# Side-chain changes in a nanobody against a TusA family sulfurtransferase

A glutamate on a β-strand of the target, a bacterial sulfurtransferase of the TusA family, lay in the middle of the site studied here. To one side was an acidic loop, and to the other a methionine and a phenylalanine at the start of the chain. All structures and binding effects below came from modelling, and experiments might tell a different story.

Target sequence: MKFVKDIKADDTLDLVCRMCPLHLLEPGEKLACMKEGQVLEVLTDYDGALEDIPSWCEKCGQEFIGIEEDEDCYKLYIRKKKGNGDGKESVSG

Starting nanobody: QVQLVESGGGLVQAGGSLRLSCAASGITLSNYNMAWYRQDPGKQRALVARIYKVGVILYDDSVKGRFTISRDNAKNTVHLQMNSLKPEDTAVYYCNAVQRIGSLNYWGQGTQVTVSS

This is the structural model for those sequences.
């Protein structure tokens, strides 16, 4: 995991003040609607996401780019991997 | 009263090592995310390393592999082991504590690190 700056996201998912389990379900639902190579920004104030989201990315084959700390939340950046859009067996779209 | 006191700074030759320590009182460090920041003249403080209470550790890319952050909850201290020091590591280093993101940040007074060539 690394700190990043000036990452341009294609979509943002705001999970600040959400219940803990939702931080694993909603990123998957958002990414399913995104195209390969697009970047999702996930906003959260839950410290557990710093372990959970990178682990989820590894298990699900998504790229975890890094984290930016803002004053009141974490920004976690995920790139949707090519597995869904460029000639693989996965469901698209 | 919360107080963070840094120590271990000083003058060292390039390639050398220093170990910074931060002793905390008024808080229990195991409940806090702890960090070291650096400040160059005329610039904002920049994060060097953070150790989260959940066990995650992050380093700035410029120090990864050379610096190691650690905490000793029994002694209520956090440390920064600085190896293979370079002149560009010269800065004032600050200890920082925050219970969770968005909470009040506590800062130490800073300790000077000077690396001569």

Residues are numbered sequentially along each chain, without an antibody numbering scheme.

In the starting model, the binder's R50 formed a salt bridge with that glutamate, target E69. Binder Y52 hydrogen-bonded to E69 and rested against target L50 and Y74. Further along CDR2, V54 and V56 covered the helix bearing target D47, L50 and E51, while L58 and framework residue L47 met target F3. In CDR1, N33 hydrogen-bonded to target D47, and in CDR3, I101 and G102 lay against the acidic loop.

Each candidate was built on, and compared with, the best design so far, called the template.

## S103→G

The CDR3 change S103→G was predicted to be strongly deleterious. The serine had made no lasting contact with the target, yet the candidate could not be placed with confidence. Contacts did not explain this, although a second glycine beside binder G102 may have made the loop too flexible.

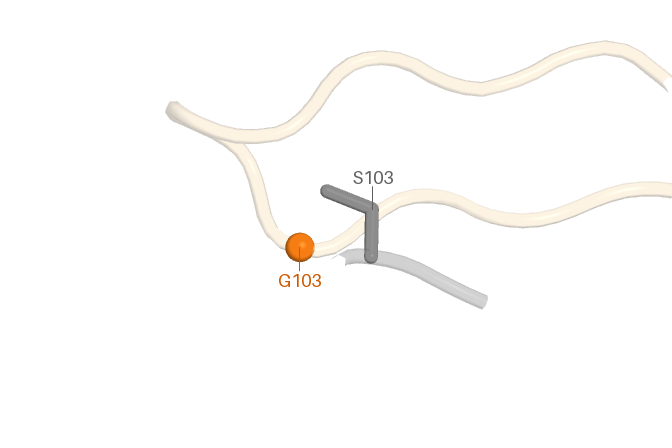
S103→G, with no target residue near enough to draw; close-ups show old side chains in gray, new ones in orange and target residues in blue. Only one of the repeated predictions is pictured each time, with dashes for its possible hydrogen bonds; the text goes by what most predictions agree on, which may be fewer bonds.

## I101→Y

With I101→Y, the nanobody was predicted to bind far worse. The isoleucine had nestled among target D45, E69, D72, C73 and Y74, whereas the tyrosine candidate had no reliable pose. A long, rigid ring probably could not fit where the compact branched chain had.

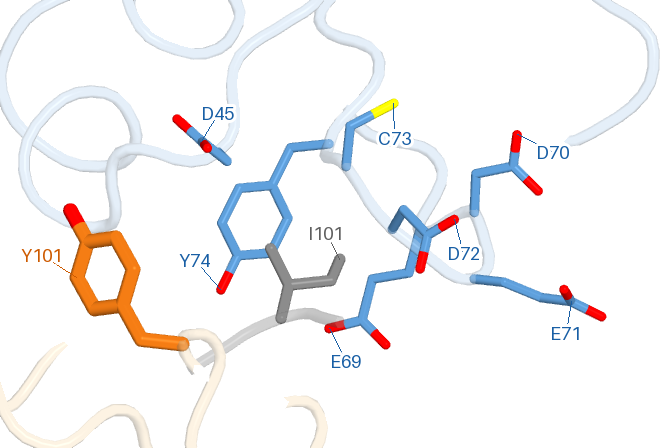
I101→Y, overlaid on the template's pose, with target D45 and E69 through Y74.

## N33→D + Y59→W

The pair N33→D + Y59→W underperformed badly in silico. Binder N33 had hydrogen-bonded to target D47, and Y59 in CDR2 had only grazed target F3. No dependable complex emerged. Aspartate would set one negative charge against another at D47, a plausible cause, though neither change was tested alone.

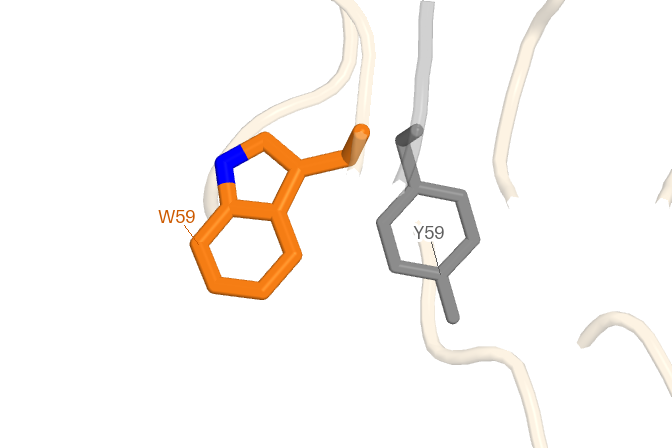
Y59→W, with no target residue within drawing range.

## Y59→W + V98→R

Y59→W + V98→R was predicted to be neutral. Binder W59 formed a main-chain hydrogen bond with target F3, and in CDR3, R98 reached target E69 to make a salt bridge where valine had made no steady contact. These new contacts brought no net gain, and the template was retained.

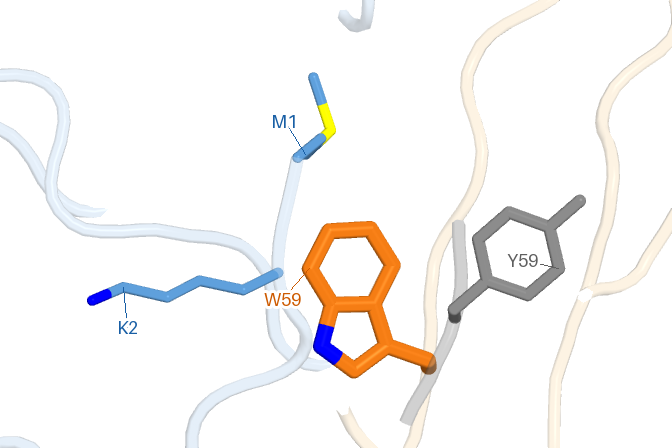
Y59→W beside target M1 and K2.

## L58→A

The CDR2 change L58→A was predicted to be strongly beneficial. Leucine had touched target M1, K2, F3 and I67, while alanine touched only M1 and F3. However, the flanking binder residues I57 and Y59 gained main-chain hydrogen bonds to target M1, and binder R50 now reached F3.

The leucine had probably acted as a spacer, holding the two backbones apart. Trimming a side chain can pay when it lets main chains pair. This candidate became the template.

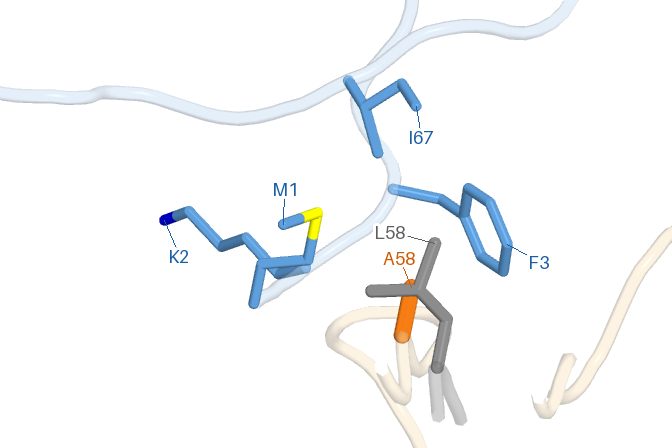
L58→A with target M1, K2, F3 and I67.

## G102→Y

The G102→Y candidate fell far behind the template in silico. Glycine had lightly brushed target E71 and D72, but tyrosine found no stable partner, and binder I101 lost its contacts with target D72, C73 and Y74. Binder R100 picked up contacts with D72 and Y74, apparently a poor substitute. Adding a side chain seemed to have dislodged the CDR3 tip.

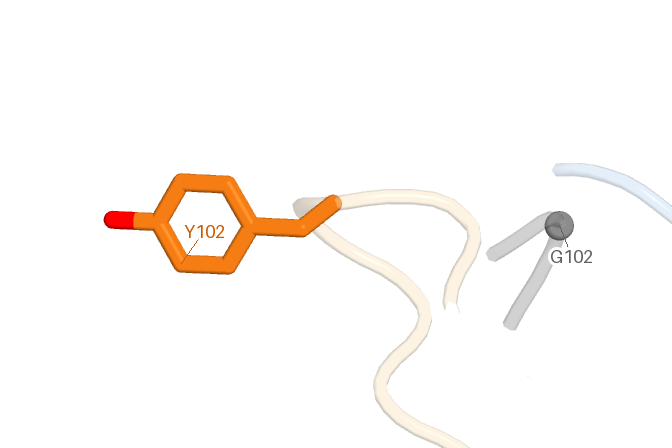
G102→Y, with the template overlaid on the new pose and no target residue close enough to show.

## Y59→W + V98→R with A58 present

On the A58 template, Y59→W + V98→R was predicted to be beneficial. Binder W59 kept the main-chain bonds that tyrosine had made to target M1 and F3, and added packing against M1. R98 again bridged to target E69, although binder R50 lost contact with F3.

The same pair had been neutral alongside L58, so the closer backbone approach may have let the larger ring reach the methionine. The gain could not be divided between the two changes, and both entered the template.

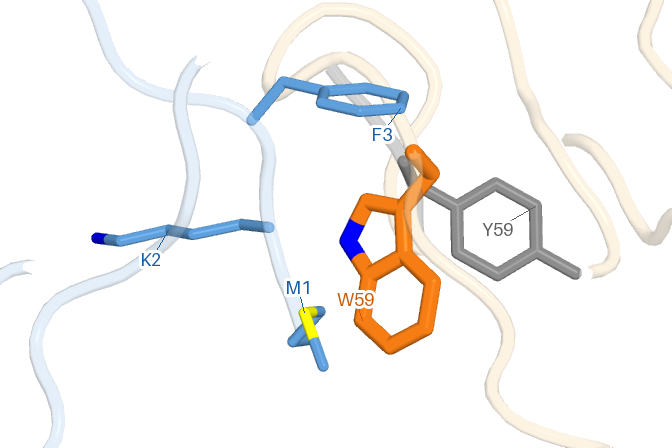
Y59→W beside target M1, K2 and F3.

## G102→S

G102→S was predicted to bind worse than the template. Serine did not keep glycine's light touch on target E71 and D72. Binder I101 slipped away from target D45 and E69, and binder N33 exchanged its hydrogen bond to target D47 for one to Y74. Even a small side chain disturbed the pose, suggesting that the loop needed glycine's compactness or backbone freedom.

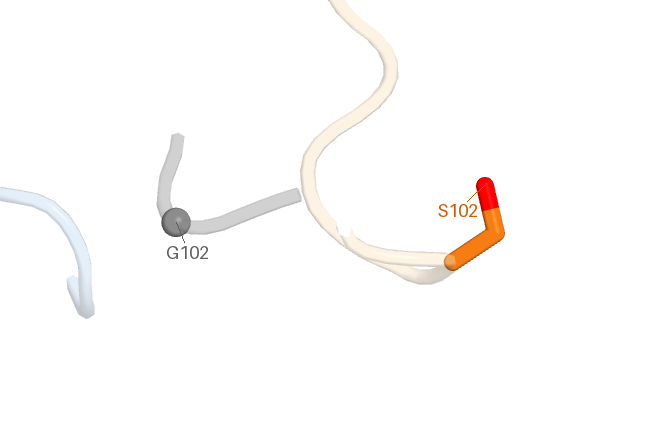
G102→S, with the template superposed on the new pose and no target residue in range.

## A58→T + I101→V

Together, A58→T + I101→V were predicted to be strongly deleterious. Binder T58 reached target I67 in addition to M1 and F3, while V101, one carbon shorter than isoleucine, no longer touched target E69. Binder V54 also lost target D47, though binder D61 gained target K2. Added bulk at 58, reduced bulk at 101, or both could have been responsible.

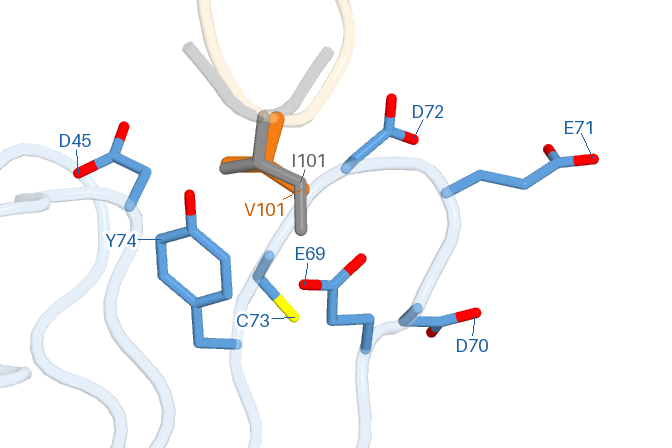
I101→V among target D45 and E69 through Y74.

## K53→Y + V56→M

The CDR2 changes K53→Y + V56→M performed on a par with the template in silico. Binder Y53 leaned on target D47, which lysine had hardly reached, and M56 covered the same target residues as valine: M1, L50 and E51. This part of the interface seemed to accept larger uncharged side chains without rewarding them, and neither change was kept.

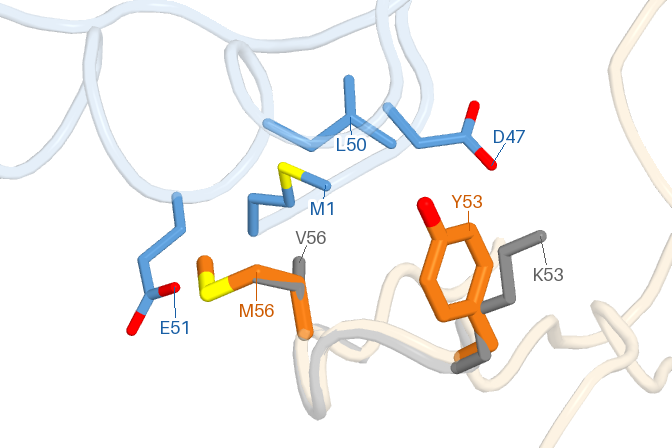
K53→Y + V56→M with target M1, D47, L50 and E51.

## V56→K + A58→V

A candidate carrying V56→K + A58→V was predicted to bind much worse. Both binder positions had packed against target M1, and the model no longer settled on a credible pose. Lysine might have paired with target E51, but it also brought charge close to the nonpolar M1 and L50, while valine added bulk where the backbones met. Either could have done the damage.

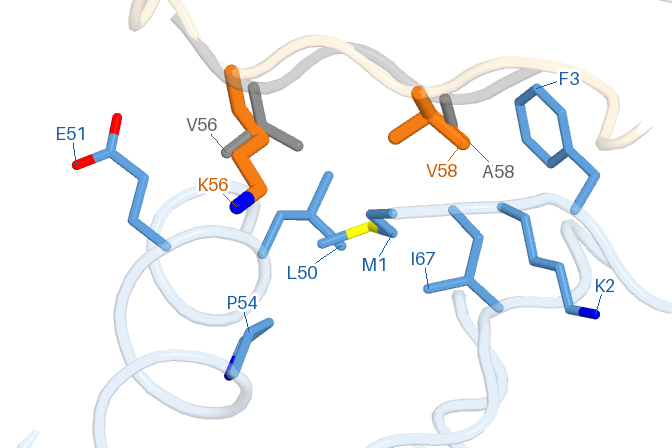
V56→K + A58→V with target M1, F3, L50, E51 and I67 among the neighbors.

## R50→H

R50→H underperformed by a wide margin in silico. Binder H50 hydrogen-bonded to target E69 and touched F3, but arginine's salt bridge and packing with E69 were gone. Histidine is shorter and mostly uncharged at neutral pH, which probably made it a weaker partner. A new salt bridge from binder K53 to target D47 did not compensate.

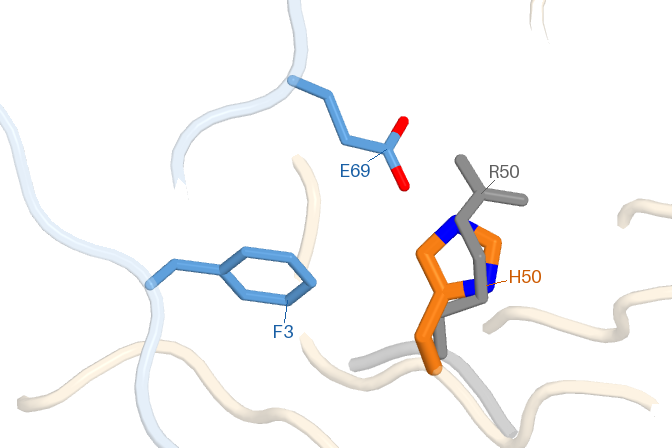
R50→H with target F3 and E69.

## A58→W + W59→E

The predicted effect of A58→W + W59→E was severely deleterious. Binder W58 touched target F3 but not M1, and E59 lost the packing and both main-chain bonds of its predecessor. The disruption spread, with binder L47 leaving target F3 and binder V56 leaving target L50. A large ring at 58 may have pried the chains apart, though the acid at 59 could also have contributed.

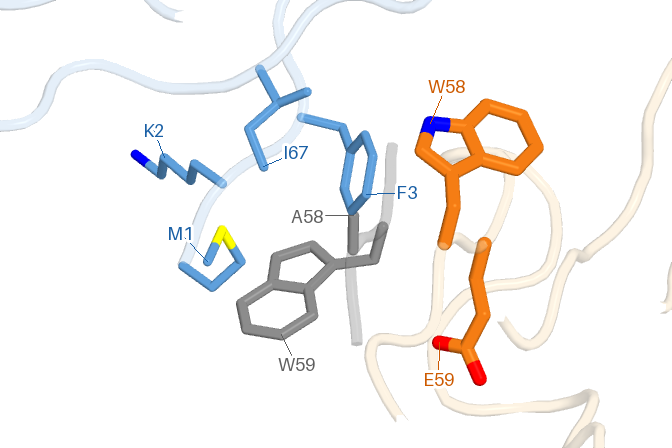
A58→W + W59→E with target M1, K2, F3 and I67.

## W59→Y + I101→S

With W59→Y + I101→S, predicted binding was far worse. Binder Y59 kept the main-chain bonds but lost the packing on target M1. S101 hydrogen-bonded to the backbone of target D70, E71 and C73, yet gave up packing on D45, E69 and D72. Both changes removed nonpolar surface, and the new polar bonds apparently could not repay the combined loss.

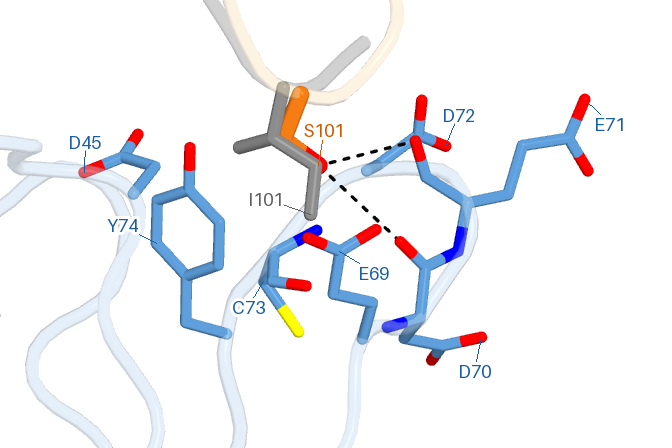
I101→S with target D45 and E69 through Y74.

## I101→G + G102→N

I101→G + G102→N underperformed in silico. Neither new residue held on to the target, so the isoleucine's packing vanished, along with the bonds from binder N33 to target D47 and binder R98 to target E69. Binder R100 engaged target D45 instead. That rearrangement may explain why the penalty was smaller than for other candidates altered at 101.

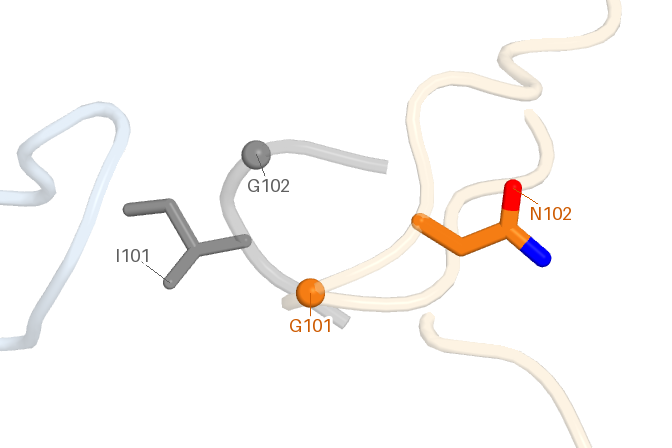
I101→G + G102→N, with the template overlaid on the new pose and no target residue near enough to appear.

## A58→M

The single change A58→M was predicted to be strongly deleterious. Methionine touched target M1, K2, F3 and I67, just as the original leucine had, and binder I57 and W59 lost their main-chain bonds to M1. This reversal supported the spacer interpretation: more side-chain contact at 58 came at the price of backbone pairing.

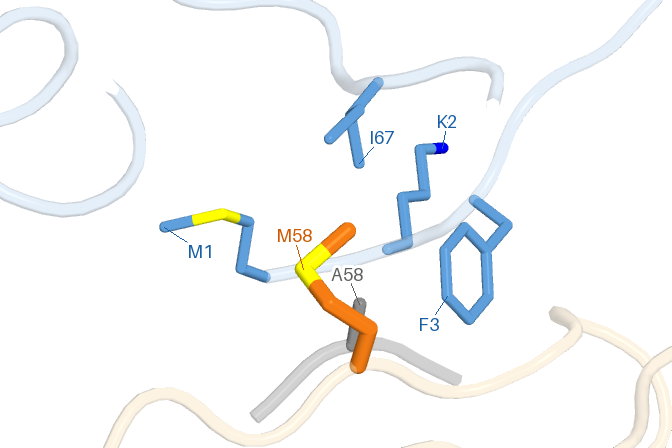
A58→M with target M1, K2, F3 and I67.

## R100→Y

In CDR3, R100→Y was predicted to be neutral. Arginine had only skimmed target D47, and tyrosine made no persistent contact. Despite the acidic surface nearby, this charge seemed to contribute little, and the template stayed unchanged.

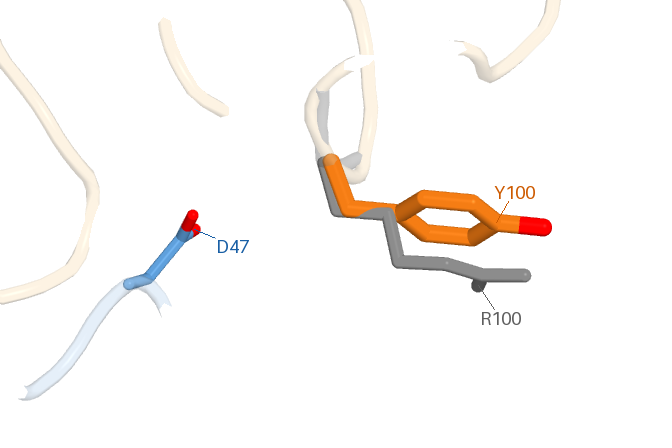
R100→Y near target D47.

## Y52→R

The CDR2 change Y52→R was predicted to bind far worse. Tyrosine had packed against target L50 and Y74 while hydrogen-bonding to E69, and its replacement left no trustworthy pose. Arginine could complement the glutamate in principle, but it probably could not replace the ring against those two hydrophobic residues.

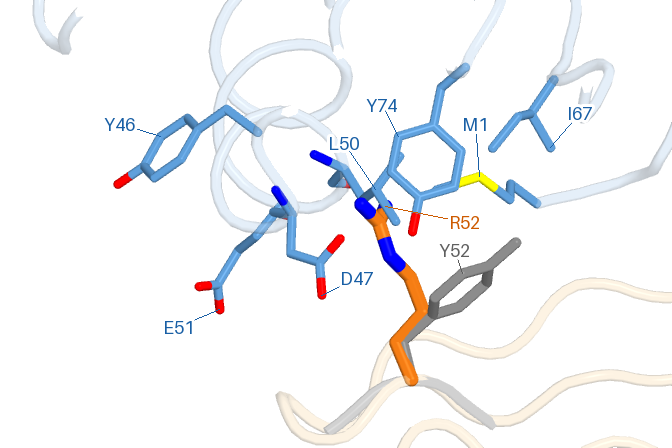
Y52→R, overlaid on the template's pose, with target D47, L50, E51, I67 and Y74 among the residues shown.

## The final design

The best design carried L58→A + Y59→W + V98→R. It was predicted to bind far better than the starting nanobody, with moderate confidence in the modelled interface.

Final sequence: QVQLVESGGGLVQAGGSLRLSCAASGITLSNYNMAWYRQDPGKQRALVARIYKVGVIAWDDSVKGRFTISRDNAKNTVHLQMNSLKPEDTAVYYCNARQRIGSLNYWGQGTQVTVSS

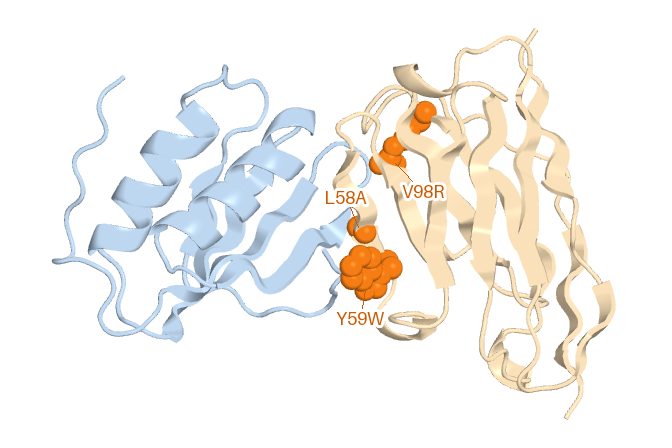
The final complex, with the target in pale blue, the binder in pale orange and the side chains that differ from the start as orange spheres.

## What this target wants from a binder

At target M1 and F3, the predictions favored close backbone pairing with binder residues 57 to 59. Alanine at 58 allowed it, and every larger residue tried there belonged to a poorer design. With that alanine present, tryptophan at 59 and arginine at 98 were favored as a pair.

Around target E69, the models preferred arginine at binder 50 for the salt bridge and tyrosine at 52 to combine a hydrogen bond with packing on target L50 and Y74. At the acidic loop, they favored isoleucine at binder 101, followed by glycine at 102 and serine at 103. Binder positions 53, 56 and 100 tolerated the uncharged replacements tried, without gain.

The predictions argued against bulk at 58, a side chain at 102, a ring at 101 and trading the ring at 52 for a charge. On the weaker evidence of paired changes, they also disfavored shrinking 101, lysine at 56 and acids at 33 or 59.